Mutations in a nanobody designed against a Knr4/Smi1-like protein

The target is a Knr4/Smi1-like domain-containing protein from Actinoalloteichus.

Target sequence, possibly one domain of the protein: MEVLTQWNRILQWSARYAPGTHAQLADGASRADIEAAERDLGFEVNPELRTWWSVCDGTREGRFAELFPPFYTPCGPAESVRSWLVSKTIWQDAWELPDTGRLAGSWAHGYHPRFVPIAFDGLGNHLVIDLRPGPRRGAVLEWDHELCHVEEPRWPSLAGLFSDVAQALETGSVIDHSRAWVDPDGQIDWQIGNWTETGSPGR

Starting nanobody, numbered sequentially along the chain: QVQLAESGGGLVQPGGSLRLSCSASGGHRNFWVYGWYRQAPGKQRELVASIEFRLIITTNYADSVKGRFTISRDNVEKRVYLEMNNLKPEDTAVYYCNAERNDKEYWGQGTQVTVSS

Predicted structure:
């Protein structure tokens, strides 16, 4: 419920002020598609992610739409699982390293099997949902392909991510060193800068 | 407006190496596909190598260059490279950089690679 409330703020803003981005977002994935993804993962996603995928199946035709700063395009369950399967093959030996944390939000080597990708930037980085057990289960992490590990969550939940994005769109405030801009094609184009905490451009 | 520029072409003897570079100016958005194409005199333009950037980074190569050419991207410099090793006379062509994002496709003007003794 909360995740849809915050998501709808983003949809309403983008329908009015960034129609080029809004037009790229796909309708929800079917229940069958979400269940197929869970079968391939070998575990259920959390209720928040399942709810969001039921209203957003990523982007139409796999197009880029940089909805989350600075460059992240959302993805649906099928594309998420395809990426996850490749990551499983690449990183499976790292998962047995003794210092990888067992709880959501803790440090992890490589691409942990409980990291479910939800967005990509076209540079090899992902936003993932951390589905390891514990009180921070469902946190949003940024997986950096050059660092090849995760240290701290960026948001406590999808709803938290969407709330921060909605606030930045609606007010022009800074999120993740970025401010929203809408290009001549009506697409969101996050401007990375040396912004102050009040959202003013750095000099 | 995005503009692509190639560099690194030239004359090289058979068995030699060249590194082509492609840079984009006029924008900061990421492309989902970069490609290197080539066109020899009297032939059609053909794909040499491509690199696709989504959740998974994938590369593809024409059979004629597999094992000899490598496509890569430097995210810091925002450059795409084609490392060409063990060059042969049949690699002689104008090489073009290509980039795609959504409905938009961009091409460079090309750089000449000539392999002759």
């Amino acid at each position: 419920m909360e995740v849809l409330t915050q998501w709808n703020r983003i949809l309403q803003w983008s329908a009015r002020y960034a129609p080029g981005t809004h037009a790229q977002l796909a309708d929800g994935a079917s229940r069958a598609d979400i269940e197929a993804a869970e079968r391939d993962l070998g575990f259920e996603v959390n209720p928040e992610l399942r709810t969001w995928w039921s209203v957003c199946d990523g982007t139409r035709e796999g197009r880029f739409a940089e909805l989350f700063p600075p460059f992240y395009t959302p993805c649906g369950p099928a594309e998420s699982v395809r990426s996850w399967l490749v990551s499983k093959t690449i990183w499976q030996d790292a998962w047995e390293l003794p210092d990888t944390g067992r709880l959501a939000g803790s440090w992890a080597h490589g691409y942990h099997p409980r990291f479910v990708p939800i967005a990509f930037d076209g540079l090899g980085n992902h936003l993932v949902i951390d589905l390891r057990p514990g009180p921070r289960r469902g946190a949003v992490l940024e997986w950096d392909h050059e660092l090849c590990h995760v240290e701290e969550p960026r948001w406590p939940s999808l709803a938290g991510l969407f709330s921060d994005v909605a606030q930045a769109l609606e007010t022009g405030s800074v999120i993740d060193h970025s401010r929203a801009w809408v290009d001549p094609d009506g697409q969101i184009d996050w401007q990375i800068g040396n912004w102050t905490e009040t959202g003013s451009p750095g000099r | 407006q995005v503009q692509l520029a190639e560099s690194g072409g030239g004359l090289v003897q058979p068995g030699g190496s060249l590194r082509l570079s492609c840079s984009a100016s006029g924008g900061h958005r990421n492309f989902w596909v970069y490609g290197w194409y080539r066109q020899a005199p009297g032939k059609q333009r053909e794909l040499v190598a491509s690199i696709e950037f989504r959740l998974i980074i994938t590369t593809n190569y024409a059979d004629s260059v597999k094992g000899r050419f490598t496509i890569s991207r430097d995210n810091v410099e925002k450059r795409v490279y084609l490392e060409m090793n063990n060059l042969k006379p049949e690699d002689t062509a104008v090489y073009y950089c290509n980039a795609e994002r959504n409905d938009k496709e961009y091409w460079g003007q090309g750089t000449q690679v000539t392999v002759s003794s």

No experimental measurements are used here, and all structures and effects on binding are computational predictions.

1. The predicted effect of R to K at position 54, in CDR2, is to weaken binding. In the starting design, R54 forms a salt bridge with target E79, hydrogen-bonds to the backbone of G62, and rests against G62 and F120. The mutant cannot be placed reliably on the target. Lysine keeps the charge, so the site probably also depends on arginine's reach and its flat, hydrogen-bonding guanidinium group. The starting design remains the running best.

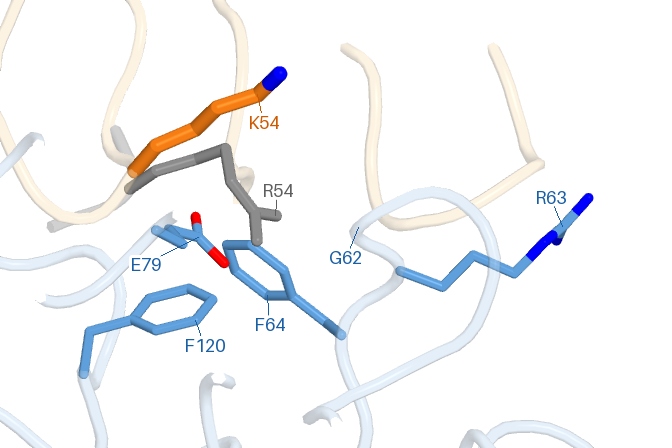
R to K at position 54, overlaid on the earlier design's pose near target G62, E79 and F120, with the old side chain gray, the new one orange and target residues blue. These views use one predicted model apiece and draw its polar contacts as dashes; the text counts only contacts that most of the models share.

2. Once I to Y at position 56 is introduced in CDR2, the predicted interaction is undermined. Tyrosine touches the same target helix residues as isoleucine, S83 and V86, while the binder's neighboring L55 loses a contact with target H126. The larger ring finds no new partner and may disturb the loop. I56 stays.

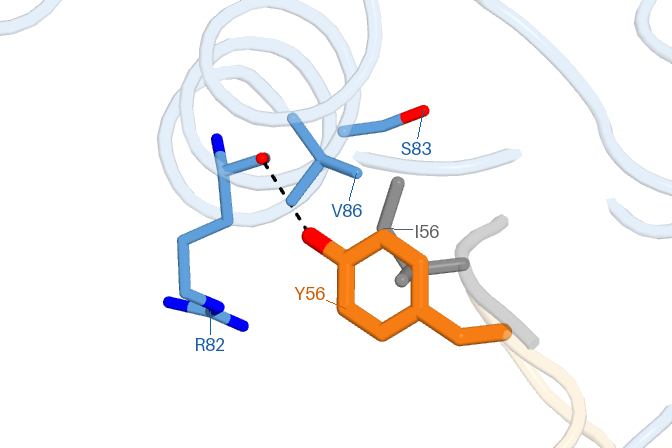
I to Y at position 56, beside target R82, S83 and V86.

3. The next mutant, R to Y at position 54, is predicted to bind more weakly than the running best. No dependable placement emerges. Tyrosine offers a flat surface and a hydroxyl but cannot form the salt bridge to target E79, so R54 is retained.

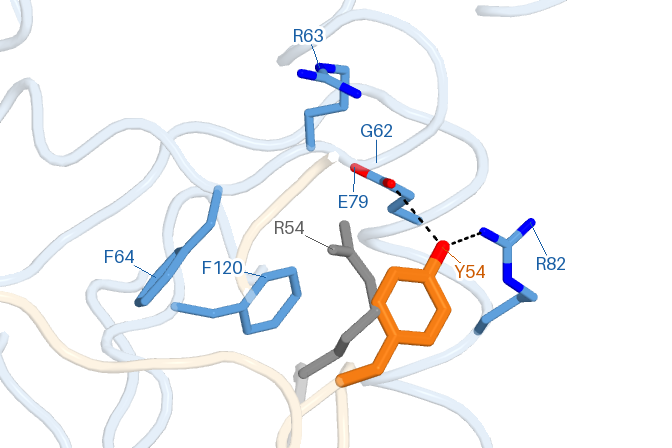
R to Y at position 54, near target G62, F64, E79 and F120.

4. What W to I at position 32, in CDR1, does to predicted binding is strengthen it. Tryptophan lies along target G62, R63 and F64, whereas isoleucine touches only F64. The binder's R54 moves its hydrogen bond from the backbone of G62 to that of R63 and now reaches F64, and its N102 gains a hydrogen bond to target Q187. Removing the bulky indole may let these residues settle more favorably. This mutant becomes the running best.

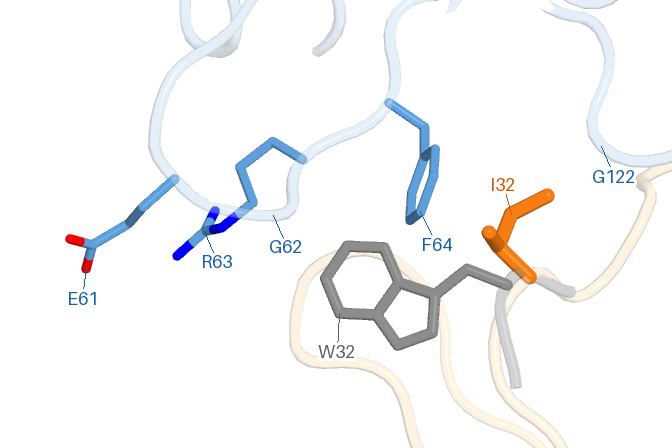
W to I at position 32, beside target G62, R63 and F64.

5. With L to F at position 55, in CDR2, the modelled interaction is weakened. Leucine sits among target C75, E79, S83, F120 and H126. Phenylalanine keeps E79 and S83 and makes a backbone hydrogen bond to H126, but loses the packing against C75, F120 and H126. Despite small gains at binder F53 and R54, I56 also comes away from target R82 and S83. The rigid ring seems to fit less well than branched leucine, which is kept.

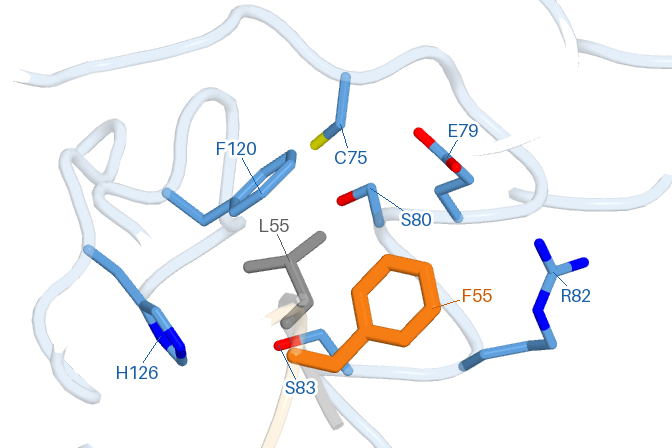
L to F at position 55, among target C75, E79, S83, F120 and H126.

6. A CDR3 mutant combining R to N at position 101 with N to W at position 102 is predicted to bind far more weakly than the running best. R101 ordinarily touches target F64, pairs with E66 and hydrogen-bonds to Q187, while N102 touches R63 and hydrogen-bonds to Q187 and the F64 backbone. The mutant has no trustworthy binding arrangement. Lost charge, added bulk or both could be responsible, and neither mutation is kept.

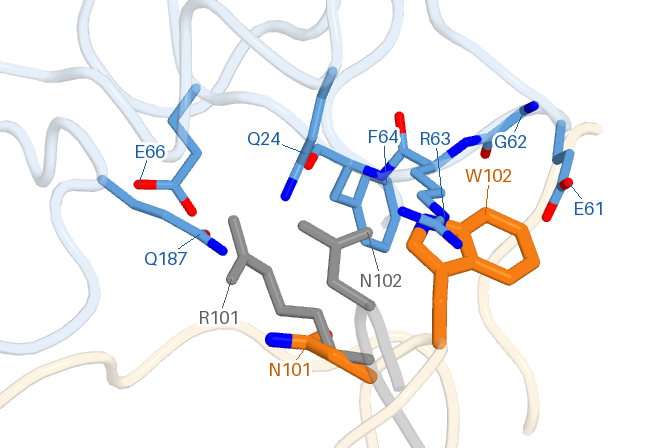
R to N at position 101 and N to W at position 102, near target R63, F64, E66 and Q187.

7. The computed effect of I to P at position 32 together with R to G at position 54 is to weaken binding greatly. The mutant's position on the target is unresolved. Glycine removes the side chain that bridges to target E79, and proline may distort CDR1 where I32 meets target F64. Their shares cannot be separated, and both are dropped.

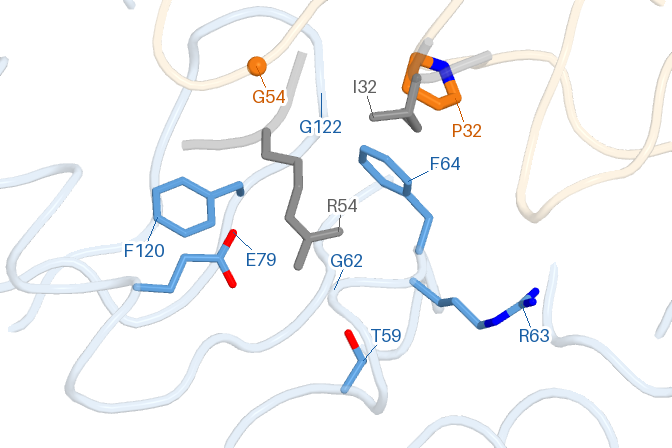
I to P at position 32 and R to G at position 54, near target G62, F64, E79 and F120.

8. Once N to P at position 30 is made in CDR1, the predicted interaction is strengthened. Asparagine hydrogen-bonds to the backbone of target D121 and touches L123. Proline gives up that bond but lies against both F71 and L123. Binder H28 and L55 gain contacts with target F71 and P117, respectively, although R101 loses one with F64. The nonpolar ring plausibly suits this hydrophobic patch and may stiffen the loop. The running best now carries P30 and I32.

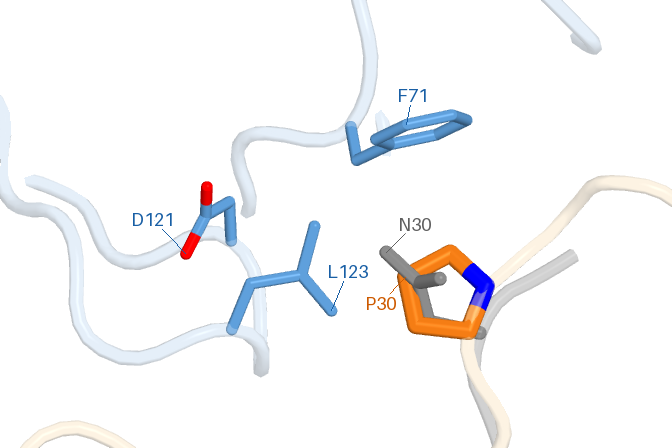
N to P at position 30, beside target F71, D121 and L123.

9. The mutant with R to M at position 54 is expected to bind much more weakly than the running best. By now R54 hydrogen-bonds to target T59 as well as the R63 backbone, alongside its packing and its salt bridge to E79. With methionine, the binder cannot be located with confidence. A long, flexible side chain without charge or hydrogen-bond donors appears insufficient, and R54 stays.

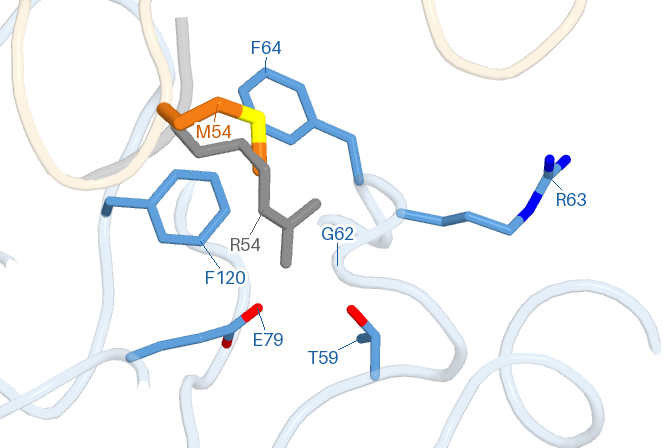
R to M at position 54, near target T59, R63, F64, E79 and F120.

10. What R to Q at position 29 and R to S at position 54 do to predicted binding is weaken it sharply. In CDR1, R29 forms salt bridges with target E66, D183 and D189 and hydrogen-bonds to the I188 backbone. The mutant, for which no reliable complex emerges, lacks both this charge and the one facing E79. Since other replacements of R54 are damaging alone, the cost of Q29 is unknown. Both arginines are retained.

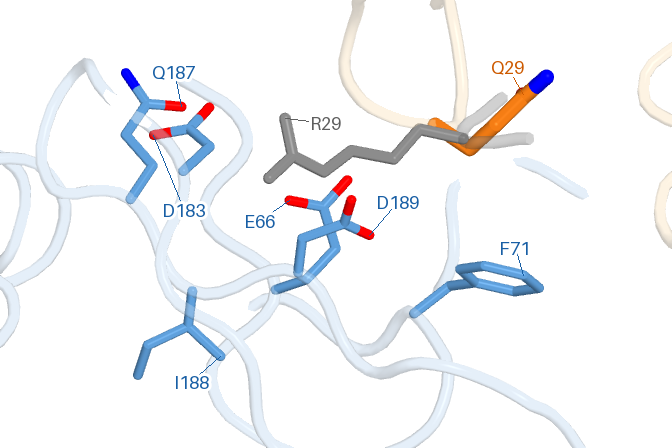
R to Q at position 29, near target E66, D183, I188 and D189.

11. With L to I at position 55 and N to H at position 102, the modelled interaction is undermined. Isoleucine keeps leucine's target partners except C75. Histidine touches target F64 and hydrogen-bonds to E66 and Q187, but gives up asparagine's R63 contact and its bond to the F64 backbone. Binder R29 also loses its salt bridge to E66, perhaps through competition with histidine. Either mutation could account for the decline, and neither is kept.

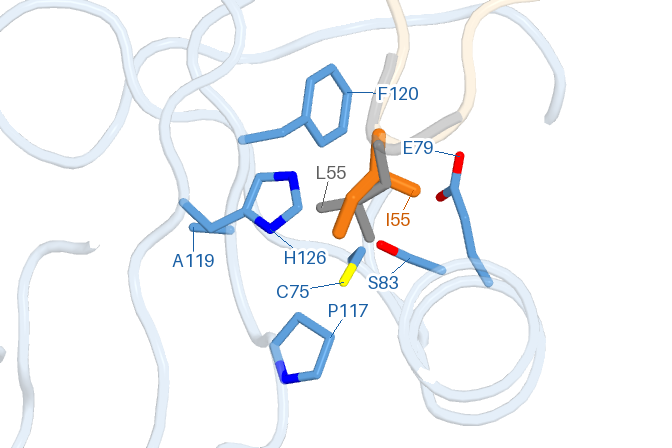
L to I at position 55, among target C75, E79, S83, P117, F120 and H126.

12. Combining R to F at position 54 with L to P at position 55 gives a mutant predicted to bind far more weakly than the running best. Its placement is uncertain. Phenylalanine cannot supply arginine's polar links to target T59, R63 and E79, and proline probably cannot fill leucine's pocket beside F120 and H126. The pair is discarded.

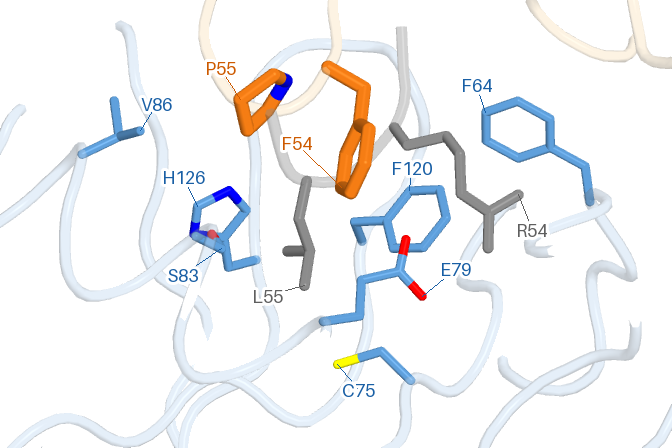
R to F at position 54 and L to P at position 55, near target F64, E79, S83, F120 and H126.

13. The predicted effect of L to F at position 55, now in the binder carrying P30, is to weaken binding greatly. This time phenylalanine keeps all of leucine's target partners and adds A119, while binder I56 loses S83. These contacts do not explain so large a decline, and touching more residues need not mean fitting better. L55 is kept.

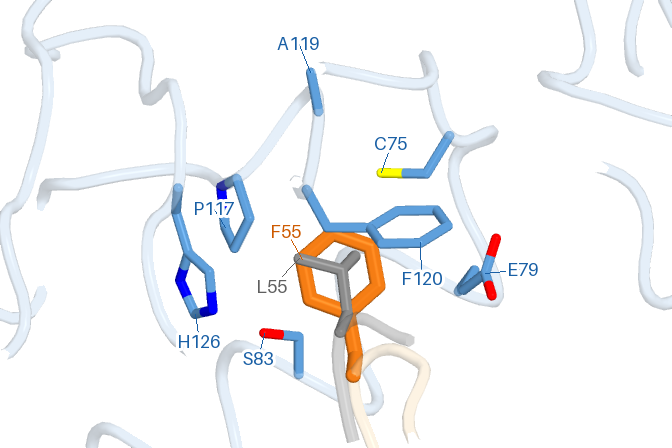
L to F at position 55, among target C75, S83, P117, A119, F120 and H126.

14. Once L to P at position 55 and R to Y at position 101 are made, the computed interaction is severely undermined. Proline retains only target S83 from leucine's pocket. Tyrosine lies against F64, E66 and Q187 but lacks arginine's salt bridge and hydrogen bond. Binder H28 also loses its hold on target F71 and D189. New contacts from binder I56 to V86 and from N102 to Q24 apparently do not compensate, and both mutations are dropped.

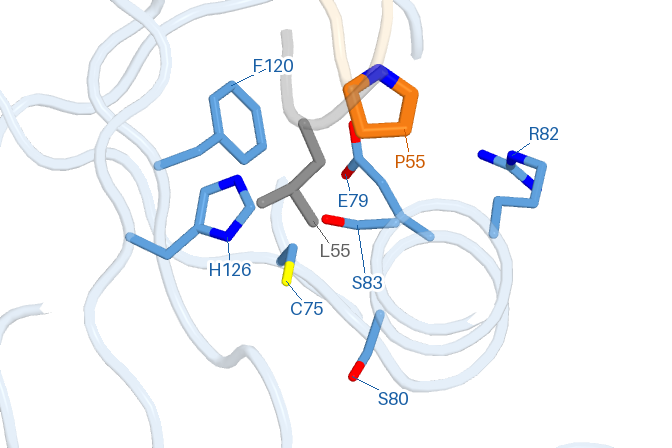
L to P at position 55, among target C75, E79, S83, F120 and H126.

15. The CDR1 mutant with H to S at position 28 and I to Y at position 32 is predicted to bind more strongly than the running best. Serine keeps histidine's hydrogen bond to target D189 but gives up the F71 contact and a bond to the W190 backbone. Tyrosine preserves isoleucine's contacts with target F64 and G122, and also reaches and hydrogen-bonds to E66. A ring slimmer than tryptophan's, with a polar tip, may suit this mixed surface, although neither mutation is tested alone. Both join P30 in the running best.

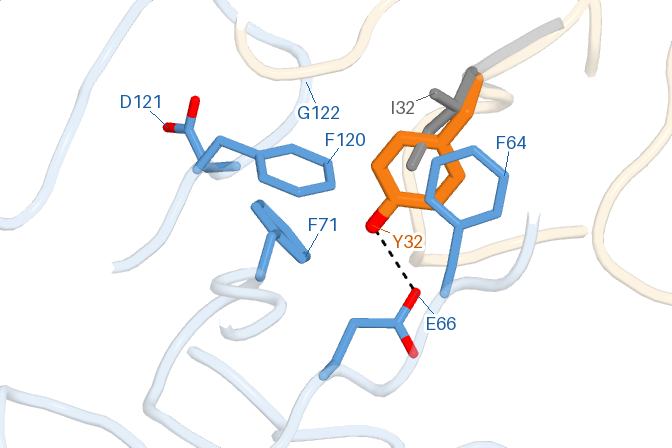
I to Y at position 32, beside target F64, E66 and G122.

16. What R to E at position 54 does to modelled binding is weaken it drastically. Glutamate makes no persistent contact with the target, forfeiting arginine's links to T59, R63, F64, E79 and F120. Its negative charge is probably repelled by E79. A few contacts appear elsewhere, but binder S28 loses its bond to target D189, Y32 its packing against E66, and V33 its contact with F64. R54 remains.

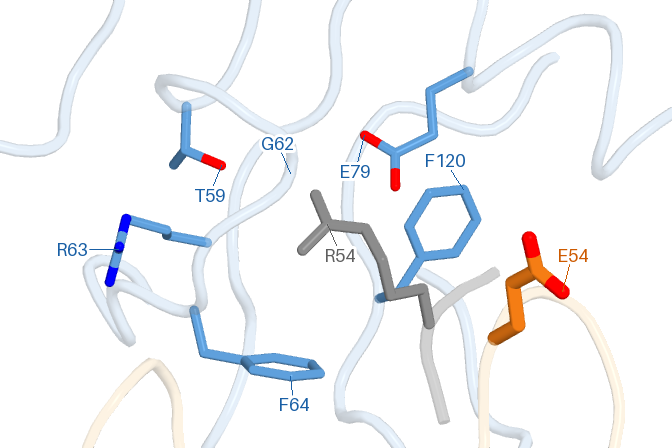
R to E at position 54, near target T59, R63, F64, E79 and F120.

17. With Y to K at position 32 and L to S at position 55, the predicted interaction is weakened. Lysine touches target F64 and hydrogen-bonds to the G62 backbone, but leaves E66 and G122. Serine makes hydrogen bonds to target E79, S83 and H126, yet no longer reaches C75 or P117. Binder R29 gains F71 but loses its salt bridge to E66. The new polar bonds seem not to repay these losses, though the mutations cannot be judged separately. Neither is kept.

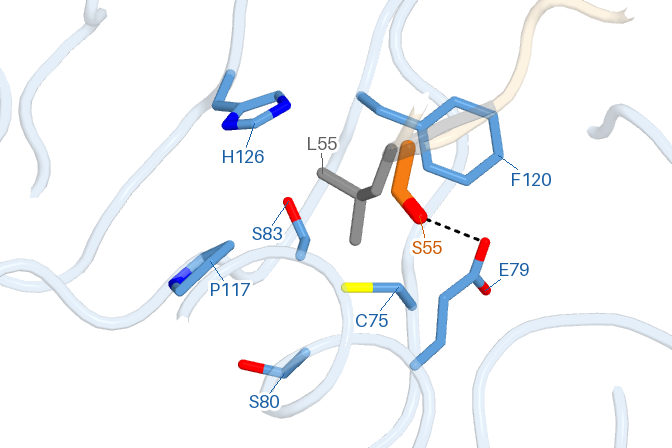
L to S at position 55, among target C75, E79, S83, F120 and H126.

The best design overall is mutant 15, which differs from the start at S28, P30 and Y32, all in CDR1. It is predicted to bind far more strongly than the starting design, with moderate confidence in the modelled interface.

Final sequence: QVQLAESGGGLVQPGGSLRLSCSASGGSRPFYVYGWYRQAPGKQRELVASIEFRLIITTNYADSVKGRFTISRDNVEKRVYLEMNNLKPEDTAVYYCNAERNDKEYWGQGTQVTVSS

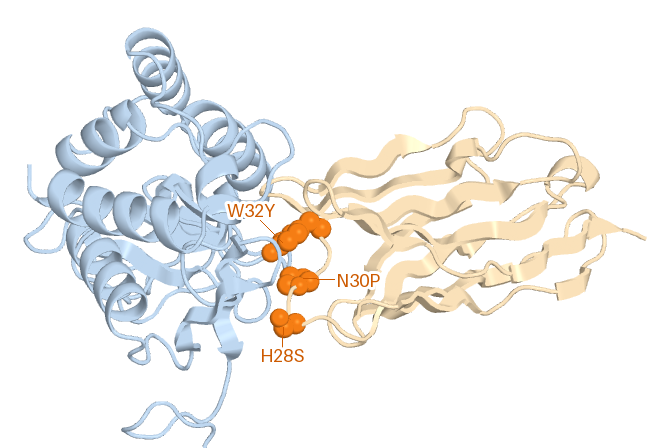
The final complex, with the target pale blue, the binder pale orange and side chains that differ from the start shown as orange spheres.

Against this target, the predictions favor a binder that pairs positive charges with acidic residues and fits nonpolar side chains into the patches between them. The clearest preferences are in CDR2. Position 54 favors arginine, which links target E79, T59 and the R63 backbone while resting on F64 and F120; even lysine falls short. Position 55 favors leucine in the pocket lined by C75, P117, F120 and H126, and position 56 favors isoleucine over tyrosine against the helix bearing S83.

CDR1 is where the predicted gains arise. Proline at 30 suits target F71 and L123. At 32, isoleucine is favored over tryptophan beside F64, and tyrosine reaching E66 does better still when accompanied by serine at 28. Binder R29 and R101 engage the acidic surface around target E66, and N102 hydrogen-bonds to Q187 and the F64 backbone. All three appear worth keeping, though they are changed only alongside other mutations. The binder's D103 and K104 pair with target R63 and D185 but are untested. Above all, the predictions argue against replacing R54, especially with methionine or an acid, and against placing aromatic rings at 55 or 56.